Sixteen Helices' Worth of Questions for an Aeromonas RNA-Binding Protein(Please discard the title line above, which is a slip; the document starts below.)

Designing a Helical Minibinder Against an Aeromonas RNA-Binding Protein

The target is an RNA-binding protein from Aeromonas, and the sequence used here may be only one domain of it. The binder is a 75-residue helical minibinder. Every structure and every binding outcome below comes out of a computer model; nothing has been measured.

Target sequence: MTNKKIFMIEALIKSEQAVDVFLVNGICLKGRLVAQTSGYLVLSDFMAKKAPQIIYRHAISTIVPIGAFDVESALVDPMLPECKQGEALLDAIMSQNLSTSVFMMNGIRLVGILVSQTEESFLMKVFNGCQEIRKAAIATIVPS

Starting binder sequence: SAEREELIAQIGQLIRGTGVWRSFVIRAYRERLKRAKSKKEKKEIRRRLRRRLRLIAEDFNEKMRDLLEALAEAD

Predicted complex (target, then binder):
């Protein structure tokens, strides 16, 4: 059997199966994968009524399904929807001026309003000023 | 008062945030429906959408009730 592309994230989004997402900084996030983009995943736990979380791919160590997982489903392209919905979420968070927590890779939590972005950074408005946040340093973004 | 103004701001955040999330969920499930191949699969997707929208509404109502009660008690 030759090498095949692995579609585990896609299979988990399609099944809506519960997962543990382990971050490189040792934090474990629980929920269900709802969407993905090239840069991040969207995690939500509707049963726990927790806010949705944007998780940057560079912050992820491993993703562990909770319960039985059919390994063969990770080897078949499930033909998931386009990633536009994930990008639209972040755009909406910014355009609606939602109070947002940005959890850094080092564990620090920044709170403010994400007002603009570039390829590499966000500009966040805080109490008495603003600050630039490098995307490479972000672990998760959690809107209110 | 400062407490009253903060509660009003939190209500605004709740309304806008719930709207953003609700719209995201509806769009995500509509895309899944477009790609579904069978009537059985479409029926399951619609059921999951209804359940998720109900959970969003329940969460909104609970949080809004708490904020309105706090606002009624502010100065």
């Amino acid at each position: 059997m030759t090498n095949k592309k692995i579609f585990m994230i896609e299979a988990l989004i399609k099944s809506e199966q519960a997962v543990d997402v382990f971050l490189v900084n040792g934090i474990c996030l629980k929920g269900r994968l709802v969407a993905q983009t090239s840069g991040y995943l969207v995690l939500s736990d509707f049963m726990a009524k927790k806010a949705p979380q944007i998780i940057y791919r560079h912050a992820i160590s491993t993703i562990v399904p909770i319960g039985a997982f059919d390994v063969e489903s990770a080897l078949v392209d499930p033909m998931l929807p386009e990633c536009k919905q994930g990008e639209a979420l972040l755009d909406a968070i910014m355009s609606q001026n939602l109070s947002t927590s940005v959890f850094m890779m080092n564990g620090i939590r920044l709170v403010g309003i994400l007002v603009s972005q570039t390829e590499e950074s966000f500009l966040m408005k805080v109490f008495n000023g603003c600050q630039e946040i490098r995307k490479a340093a972000i672990a998760t973004i959690v809107p209110s | 008062s400062a407490e009253r103004e903060e509660l009003i701001a939190q209500i605004g955040q709740l309304i806008r945030g719930t709207g953003v999330w609700r719209s995201f969920v509806i769009r995500a499930y509509r895309e899944r429906l477009k790609r579904a191949k069978s009537k059985k699969e479409k029926k399951e997707i619609r059921r999951r959408l209804r359940r998720r929208l109900r959970l969003i509404a329940e969460d909104f109502n609970e949080k809004m009730r708490d904020l309105l009660e706090a606002l009624a008690e502010a100065d």

The site on the target mixes greasy and charged ground. Leu89 and Ala92 on helices, Val34 and Val42 on strands, and Phe46, Pro52, Pro81 and Leu98 on loops offer nonpolar surface. Glu16 and Lys49 add one negative and one positive charge. In the starting model, the binder's helix 1 covers most of this, with Trp21 and Phe24 on the nonpolar part, while helix 2 reaches Glu16, Phe46 and Lys49. Each design below changes the reference, meaning the best design so far, and replaces it only if predicted to bind better.

Is R16Q, A28E, L55F an upgrade over the reference for predicted binding? In the reference, the binder's Arg16 hydrogen-bonds to the backbone of the target's Gln96, Ala28 makes slight contact with Gln85, and Leu55 sits on Phe46.

Result: No, it's a downgrade, and a large one in the prediction; the reference stays. Gln16 still touches Gln96 but loses the hydrogen bond, Glu28 lies against Val34, and Phe55 moves to Ala48 and Lys49 as the whole pose shifts. A likely factor is the charged Glu28 meeting a nonpolar valine, though the three mutations can't be separated.

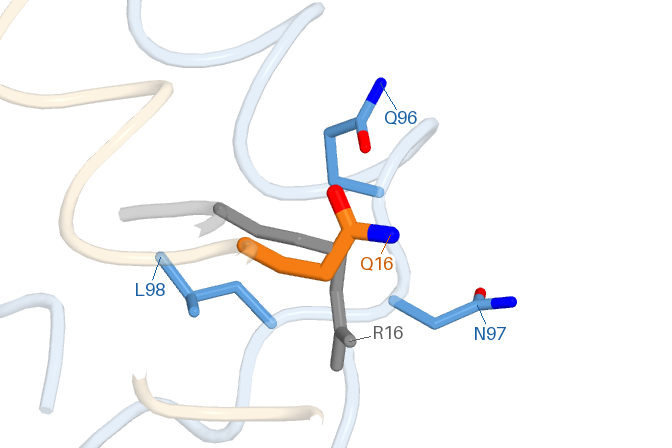
Close-up of R16Q, with the old side chain in gray, the new one in orange and the target's Gln96, Asn97 and Leu98 in blue. Only one of the repeated predictions is pictured each time, with dashes for its possible hydrogen bonds; the text follows the consensus of the predictions, so the two can differ.

Tell me whether R32E, E58N, D59N affects how the binder is predicted to bind the target. Arg32 forms a salt bridge with the target's Glu16 and hydrogen-bonds to the backbone of Ile13. Asp59 rests on Lys49, and Glu58 has no steady contact.

Result: It seems to: predicted binding weakens, and the reference is kept. Glu32 now sits near Glu16, and Asn59 has only a light touch on Ala48 and Lys49. The probable reason is charge: one mutation sets negative against negative, and another removes a negative charge beside a lysine.

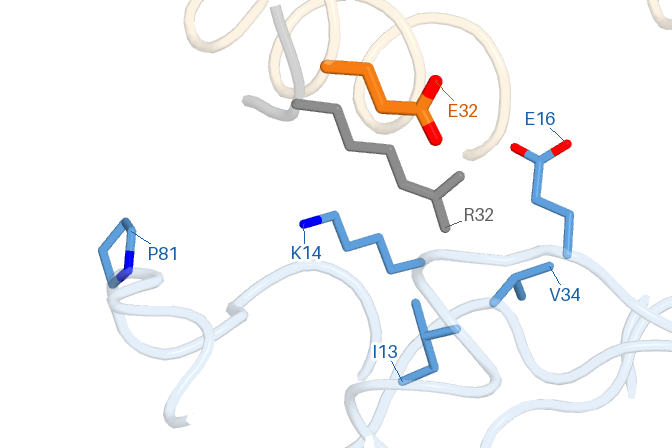
Close-up of R32E with the target's Ile13, Lys14, Glu16, Val34 and Pro81.

I'm curious whether W21Q, R27A, R52Q leaves the target bound more firmly, by prediction, than the reference does. Trp21 covers the target's Val42, Ser44, Phe46 and Pro52. Arg27 grazes Gln85, and Arg52 pairs with Glu16 while lying close to the target's own Arg32.

Result: No, far less firmly in the model, so the reference is unchanged. The prediction can't settle on a way for this design to dock, so there are no new contacts to read. Swapping a large aromatic for a smaller, polar glutamine on nonpolar ground probably hurts, but the other two mutations may contribute.

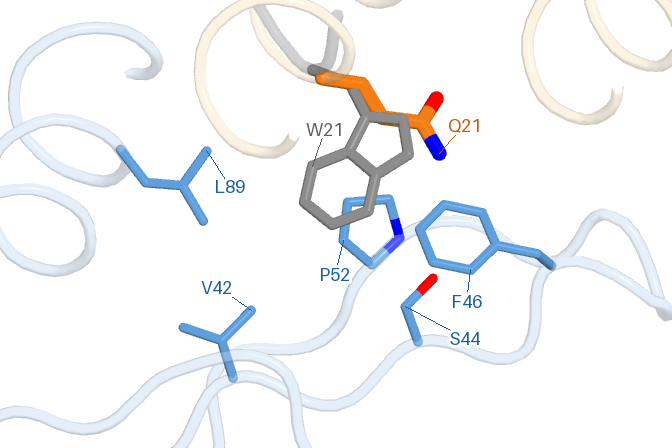
Close-up of W21Q, laid onto the earlier design's pose, with the target's Val42, Ser44, Phe46, Pro52 and Leu89.

How is the predicted favourability of binding affected by R16Q, V20I, R32M? Arg16 holds the backbone of the target's Gln96, Val20 nestles against Ala92, Gln96 and Leu98, and Arg32 pairs with Glu16.

Result: It goes down, by a large computed margin, and the reference carries on. No reliable docked arrangement emerges. Two positive charges are gone, and methionine cannot form a salt bridge with Glu16, which may matter more than the mild change from valine to isoleucine.

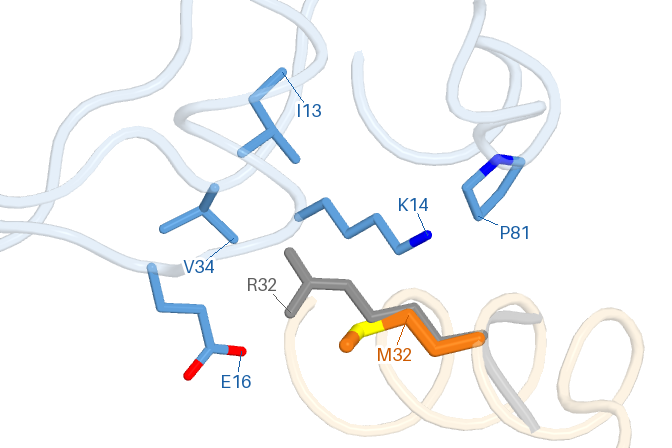
Close-up of R32M, laid onto the earlier design's pose, with the target's Ile13, Lys14, Glu16, Val34 and Pro81.

Does Q13D, E31K, R48K reduce how well the binder is predicted to hold onto the target? Gln13 hydrogen-bonds to the backbone of the target's Asn97 and Ser99, Glu31 lies on Pro81, and Arg48 forms a salt bridge with Glu16.

Result: Yes, the predicted hold is greatly reduced, and the reference remains. The model is unsure where this binder sits. Lysine keeps the positive charge at position 48, so charge loss there can't be the explanation; with no trusted contacts, the cause stays open.

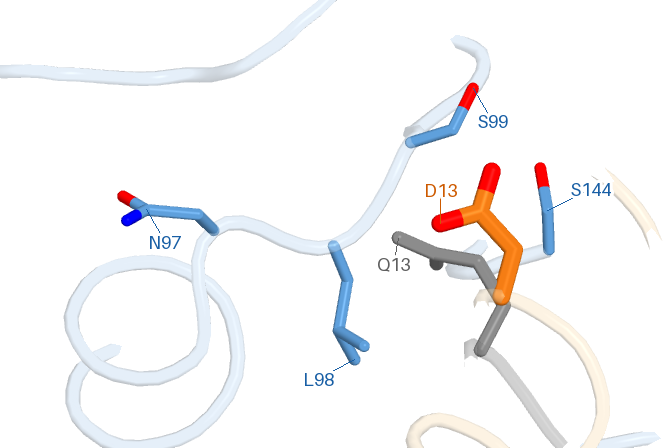
Close-up of Q13D with the target's Asn97, Leu98, Ser99 and Ser144.

Compared with the reference, does the Q13H, G17R, D59E version improve predicted binding? Gln13 works along Asn97, Leu98 and Ser99 of the target, Gly17 just brushes Leu98, and Asp59 touches Lys49.

Result: No, predicted binding declines, and the reference holds its place. His13 keeps Leu98 and the Ser99 backbone but loses the hydrogen bond to Asn97. Arg17 gains contact with Leu98 and Ser144, and Glu59 still meets Lys49. More contact does not mean a better prediction here; a bulky, charged arginine may simply fit poorly beside Leu98.

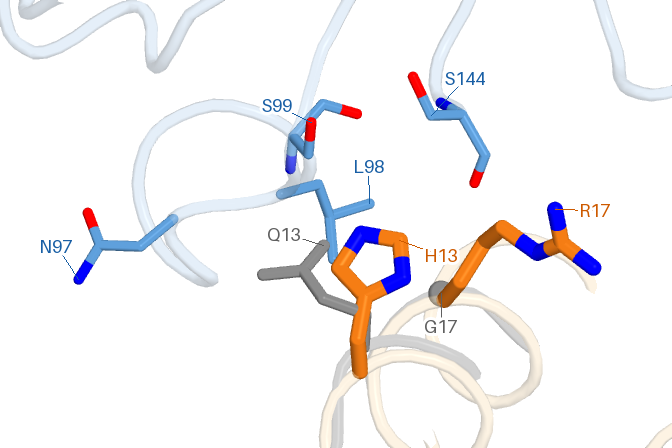
Close-up of Q13H and G17R with the target's Asn97, Leu98, Ser99 and Ser144.

Is V20F, W21T, E62Q an upgrade over the reference for predicted binding? Val20 fits against the target's Ala92, Gln96 and Leu98, Trp21 spans Val42 to Pro52, and Glu62 pairs with Lys49.

Result: No, it's a steep downgrade in the model, and the reference is retained. The docking is too uncertain to list contacts. Threonine is far smaller than tryptophan and would leave nonpolar surface uncovered, a plausible cause alongside the lost charge at position 62.

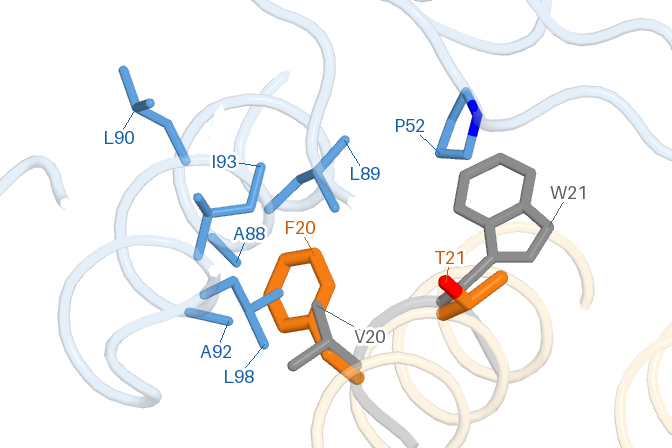
Close-up of V20F and W21T, laid onto the earlier design's pose, with the target's Pro52, Ala88, Leu89, Leu90, Ala92, Ile93 and Leu98.

Tell me whether V20L, E58Q, E62R affects how the binder is predicted to bind. Val20 has the same three neighbors on the target, Glu58 touches nothing steadily, and Glu62 forms a salt bridge with Lys49.

Result: It seems to: predicted binding weakens sharply, and the reference stands. Again the model finds no dependable pose. E62R would place positive charge near the positive Lys49, a likely penalty, although V20L can't be cleared of blame.

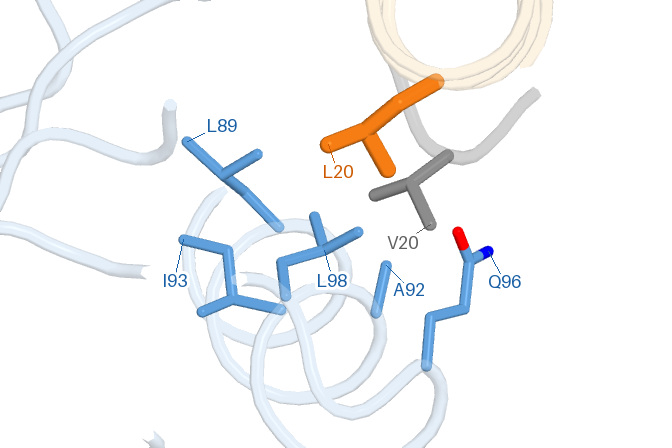
Close-up of V20L with the target's Leu89, Ala92, Ile93, Gln96 and Leu98.

Does Q13N, A28V, R35A leave the target bound more firmly, by prediction, than the reference does? Gln13 hydrogen-bonds to the backbone of Asn97 and Ser99, Ala28 grazes Gln85, and Arg35 lies on the target's Leu80 and Pro81.

Result: Yes, much more firmly in the prediction, and this design becomes the new reference. Asn13 hydrogen-bonds to the backbone of Ser99 and Ser144, Val28 lightly meets Val34, and Ala35 keeps Pro81 but drops Leu80. The contact list is not clearly richer, so it doesn't explain the size of the gain, and the credit is shared.

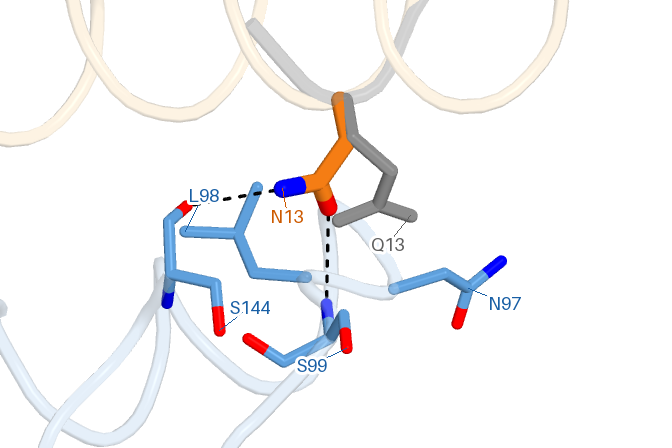
Close-up of Q13N with the target's Asn97, Leu98, Ser99 and Ser144.

How is the predicted favourability of binding affected by G17A, R27G, R52E, made on the new reference? Gly17 scarcely meets the target's Leu98, Arg27 hydrogen-bonds to Gln85, and Arg52 pairs with Glu16 and hydrogen-bonds to Ser44.

Result: It goes up, and this design takes over as the reference. Ala17 now sits against Leu98, Gly27 keeps only a trace of Gln85, and Glu52 lightly meets Phe46. Trp21 gains Phe46 and Leu89, while Arg48 loses its backbone hydrogen bonds. Several contacts vanish, yet the prediction improves; one possible reason is that Glu52 no longer sets a positive charge near the target's Arg32.

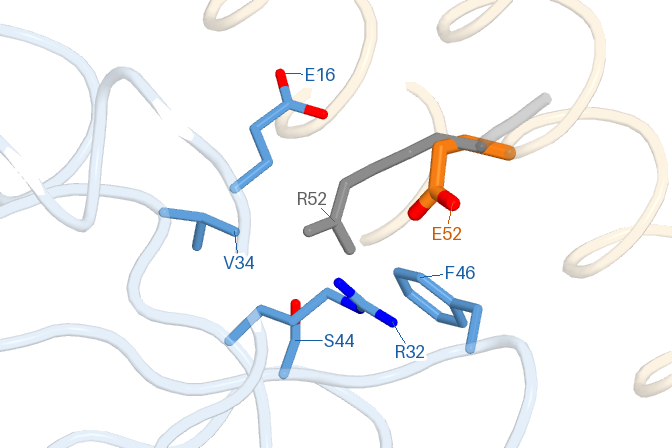
Close-up of R52E with the target's Glu16, Arg32, Val34, Ser44 and Phe46.

Does F24H, Y29N, R32F reduce how well the binder is predicted to hold the target? Phe24 fills a nonpolar patch made by Val34, Ala35, Val42, Pro52 and Leu89, next to Gln85. Tyr29 hydrogen-bonds to the target's Glu16, and Arg32 forms a salt bridge with it.

Result: Yes, the predicted hold drops heavily, so the reference is not replaced. No trustworthy pose appears. Histidine is more polar than phenylalanine, which suits this patch less, and phenylalanine at 32 cannot pair with Glu16; either could contribute.

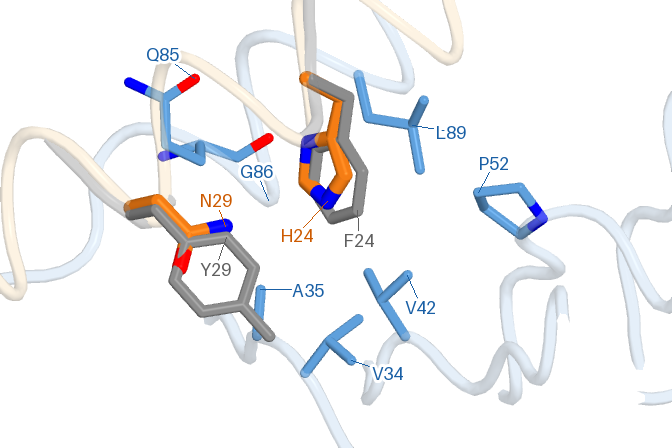
Close-up of F24H and Y29N, laid onto the earlier design's pose, with the target's Val34, Ala35, Val42, Pro52, Gln85, Gly86 and Leu89.

Compared with the reference, has the R16F, F24I, E52T version improved predicted binding? Arg16 hydrogen-bonds to the backbone of the target's Gln96 and Asn97, Phe24 fills the nonpolar patch, and Glu52 skims Phe46.

Result: No, predicted binding declines by a wide margin, and the reference is kept. Phe16 only grazes Gln96 and Leu98, Ile24 reaches just Ala88 and Leu89, and Thr52 rests on Phe46. Isoleucine is nonpolar but smaller than phenylalanine and lacks its ring, which probably explains the thinner coverage.

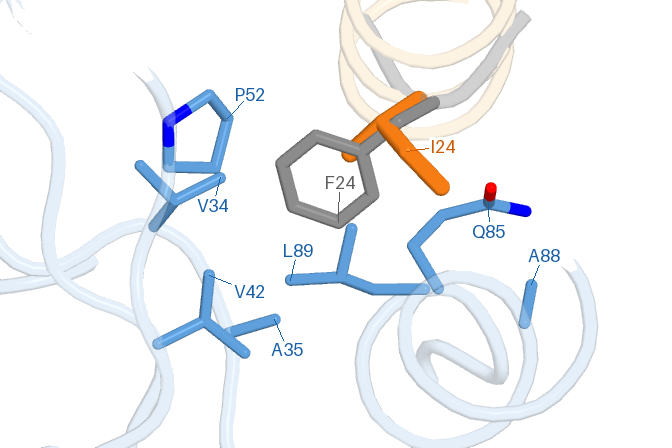
Close-up of F24I with the target's Val34, Ala35, Val42, Pro52, Gln85, Ala88 and Leu89.

Is N13Q, A17G, W21N an upgrade over the reference for predicted binding? Asn13 hydrogen-bonds to the backbone of the target's Ser99 and Ser144, Ala17 sits on Leu98, and Trp21 covers Phe46, Ala51, Pro52, Leu89 and Pro143.

Result: No, it's a downgrade in the model, and the reference stays. Gln13 keeps both hydrogen bonds and adds Leu98, Gly17 hardly meets Leu98, and Asn21 retains only Phe46 and Pro52. The small, polar asparagine likely covers the nonpolar surface poorly.

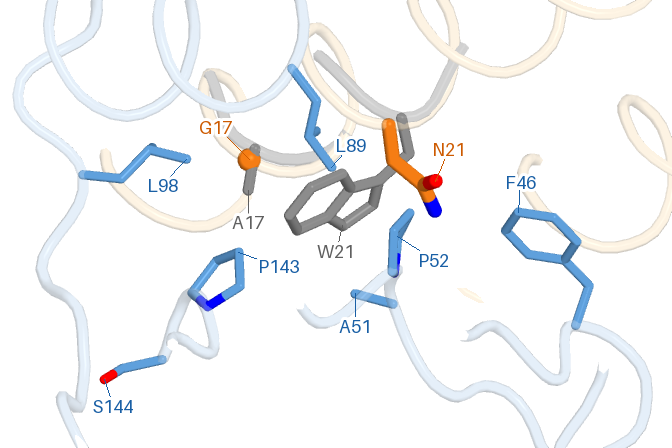
Close-up of W21N and A17G with the target's Phe46, Ala51, Pro52, Leu89, Leu98, Pro143 and Ser144.

Tell me whether F24Y, A35L, R48I affects how the binder is predicted to bind. Phe24 fills the nonpolar patch, Ala35 touches the target's Pro81, and Arg48 forms a salt bridge with Glu16.

Result: It seems to: predicted binding weakens greatly, and the reference remains. Tyr24 keeps Val42, Gln85 and Leu89 but loses Val34, Ala35 and Pro52. Leu35 still meets Pro81, and Ile48 touches Glu16 without a salt bridge. The loss of that charge pair is a likely contributor.

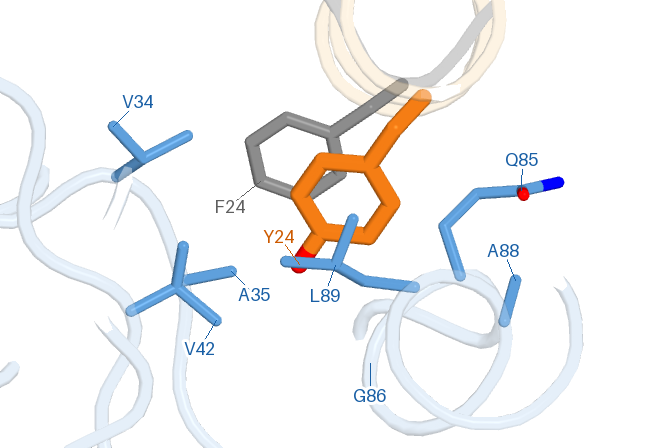
Close-up of F24Y with the target's Val34, Ala35, Val42, Gln85, Gly86, Ala88 and Leu89.

Does V20A, F24Y, R48L leave the target bound more firmly, by prediction, than the reference does? Val20 sits against the target's Ala92, Gln96 and Leu98, Phe24 fills its patch, and Arg48 pairs with Glu16.

Result: No, far less firmly in the model, and the reference is unchanged. The binder's placement is unresolved. Alanine is smaller than valine and leucine carries no charge, so both nonpolar cover and the Glu16 pairing probably suffer.

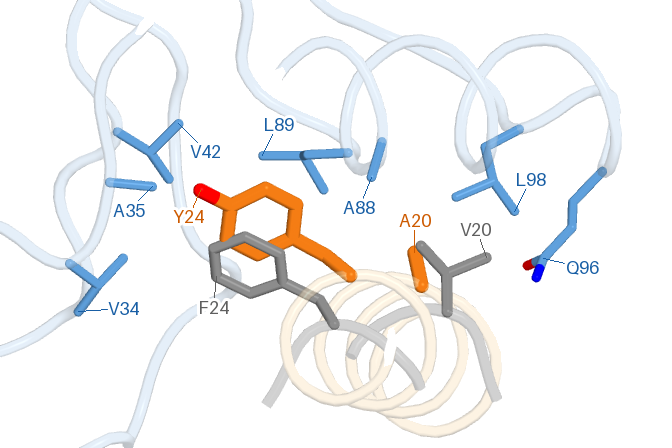
Close-up of F24Y and V20A with the target's Val34, Ala35, Val42, Ala88, Leu89, Gln96 and Leu98.

How is the predicted favourability of binding affected by V20E, W21R, F24D? These three binder residues form the nonpolar center of helix 1, together touching the target from Val34 to Pro143.

Result: It goes down, by a large predicted margin, and the reference is kept. The model offers no firm pose. Three charged side chains replacing three nonpolar ones on a largely nonpolar surface is the likely reason.

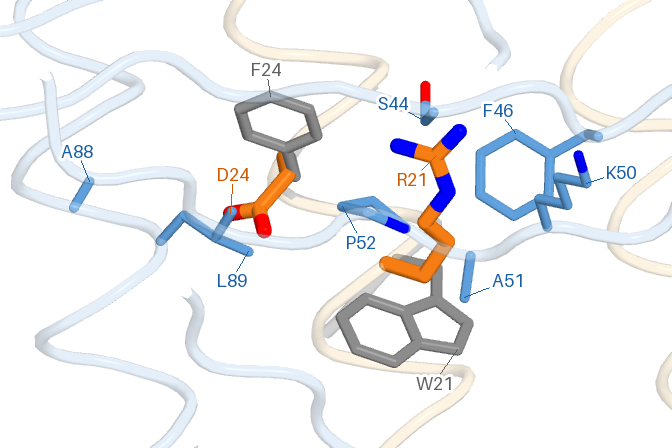
Close-up of F24D and W21R, laid onto the earlier design's pose, with the target's Ser44, Phe46, Lys50, Ala51, Pro52, Ala88 and Leu89.

The overall best is therefore the design that brought in G17A, R27G and R52E on top of Q13N, A28V and R35A. It is predicted to bind far better than the start.

Final binder sequence: SAEREELIAQIGNLIRATGVWRSFVIGVYRERLKAAKSKKEKKEIRRRLRRELRLIAEDFNEKMRDLLEALAEAD

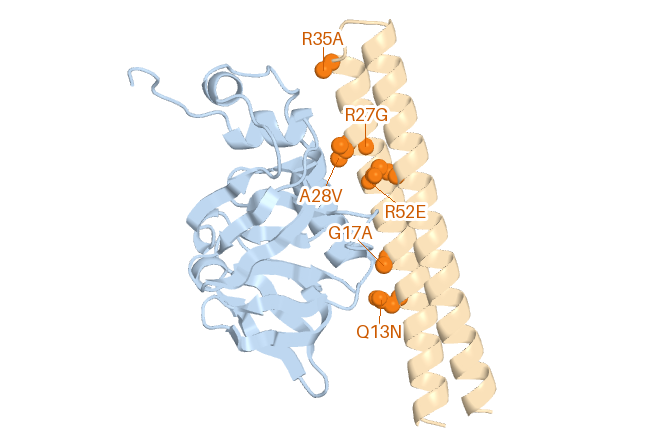
The whole final complex, with the target in pale blue, the binder in pale orange and the side chains that differ from the start as orange spheres.

What does this target want from a binder? The predictions favor a nonpolar center on helix 1: valine at 20, tryptophan at 21 and phenylalanine at 24. Every replacement tried at these positions came in a losing design, including close relatives such as isoleucine at 20 and tyrosine at 24. Mutations always came in threes, so no position's share is proven.

Around that center, the predictions favor arginine at 16 for the backbone near Gln96, and arginine at 32 and 48 to face Glu16, with Tyr29 helping. Glu62 suits Lys49. Avoid putting negative charge at 32 or positive charge at 62.

At the edges, the best design has asparagine at 13, alanine at 17 and 35, and glutamate at 52. Bulky arginine at 17 and leucine at 35 appeared only in losing designs. The broader lesson is that counting contacts is not enough: both predicted improvements gave some up. Protect the nonpolar center and the charge pairs first, then try small changes at the rim.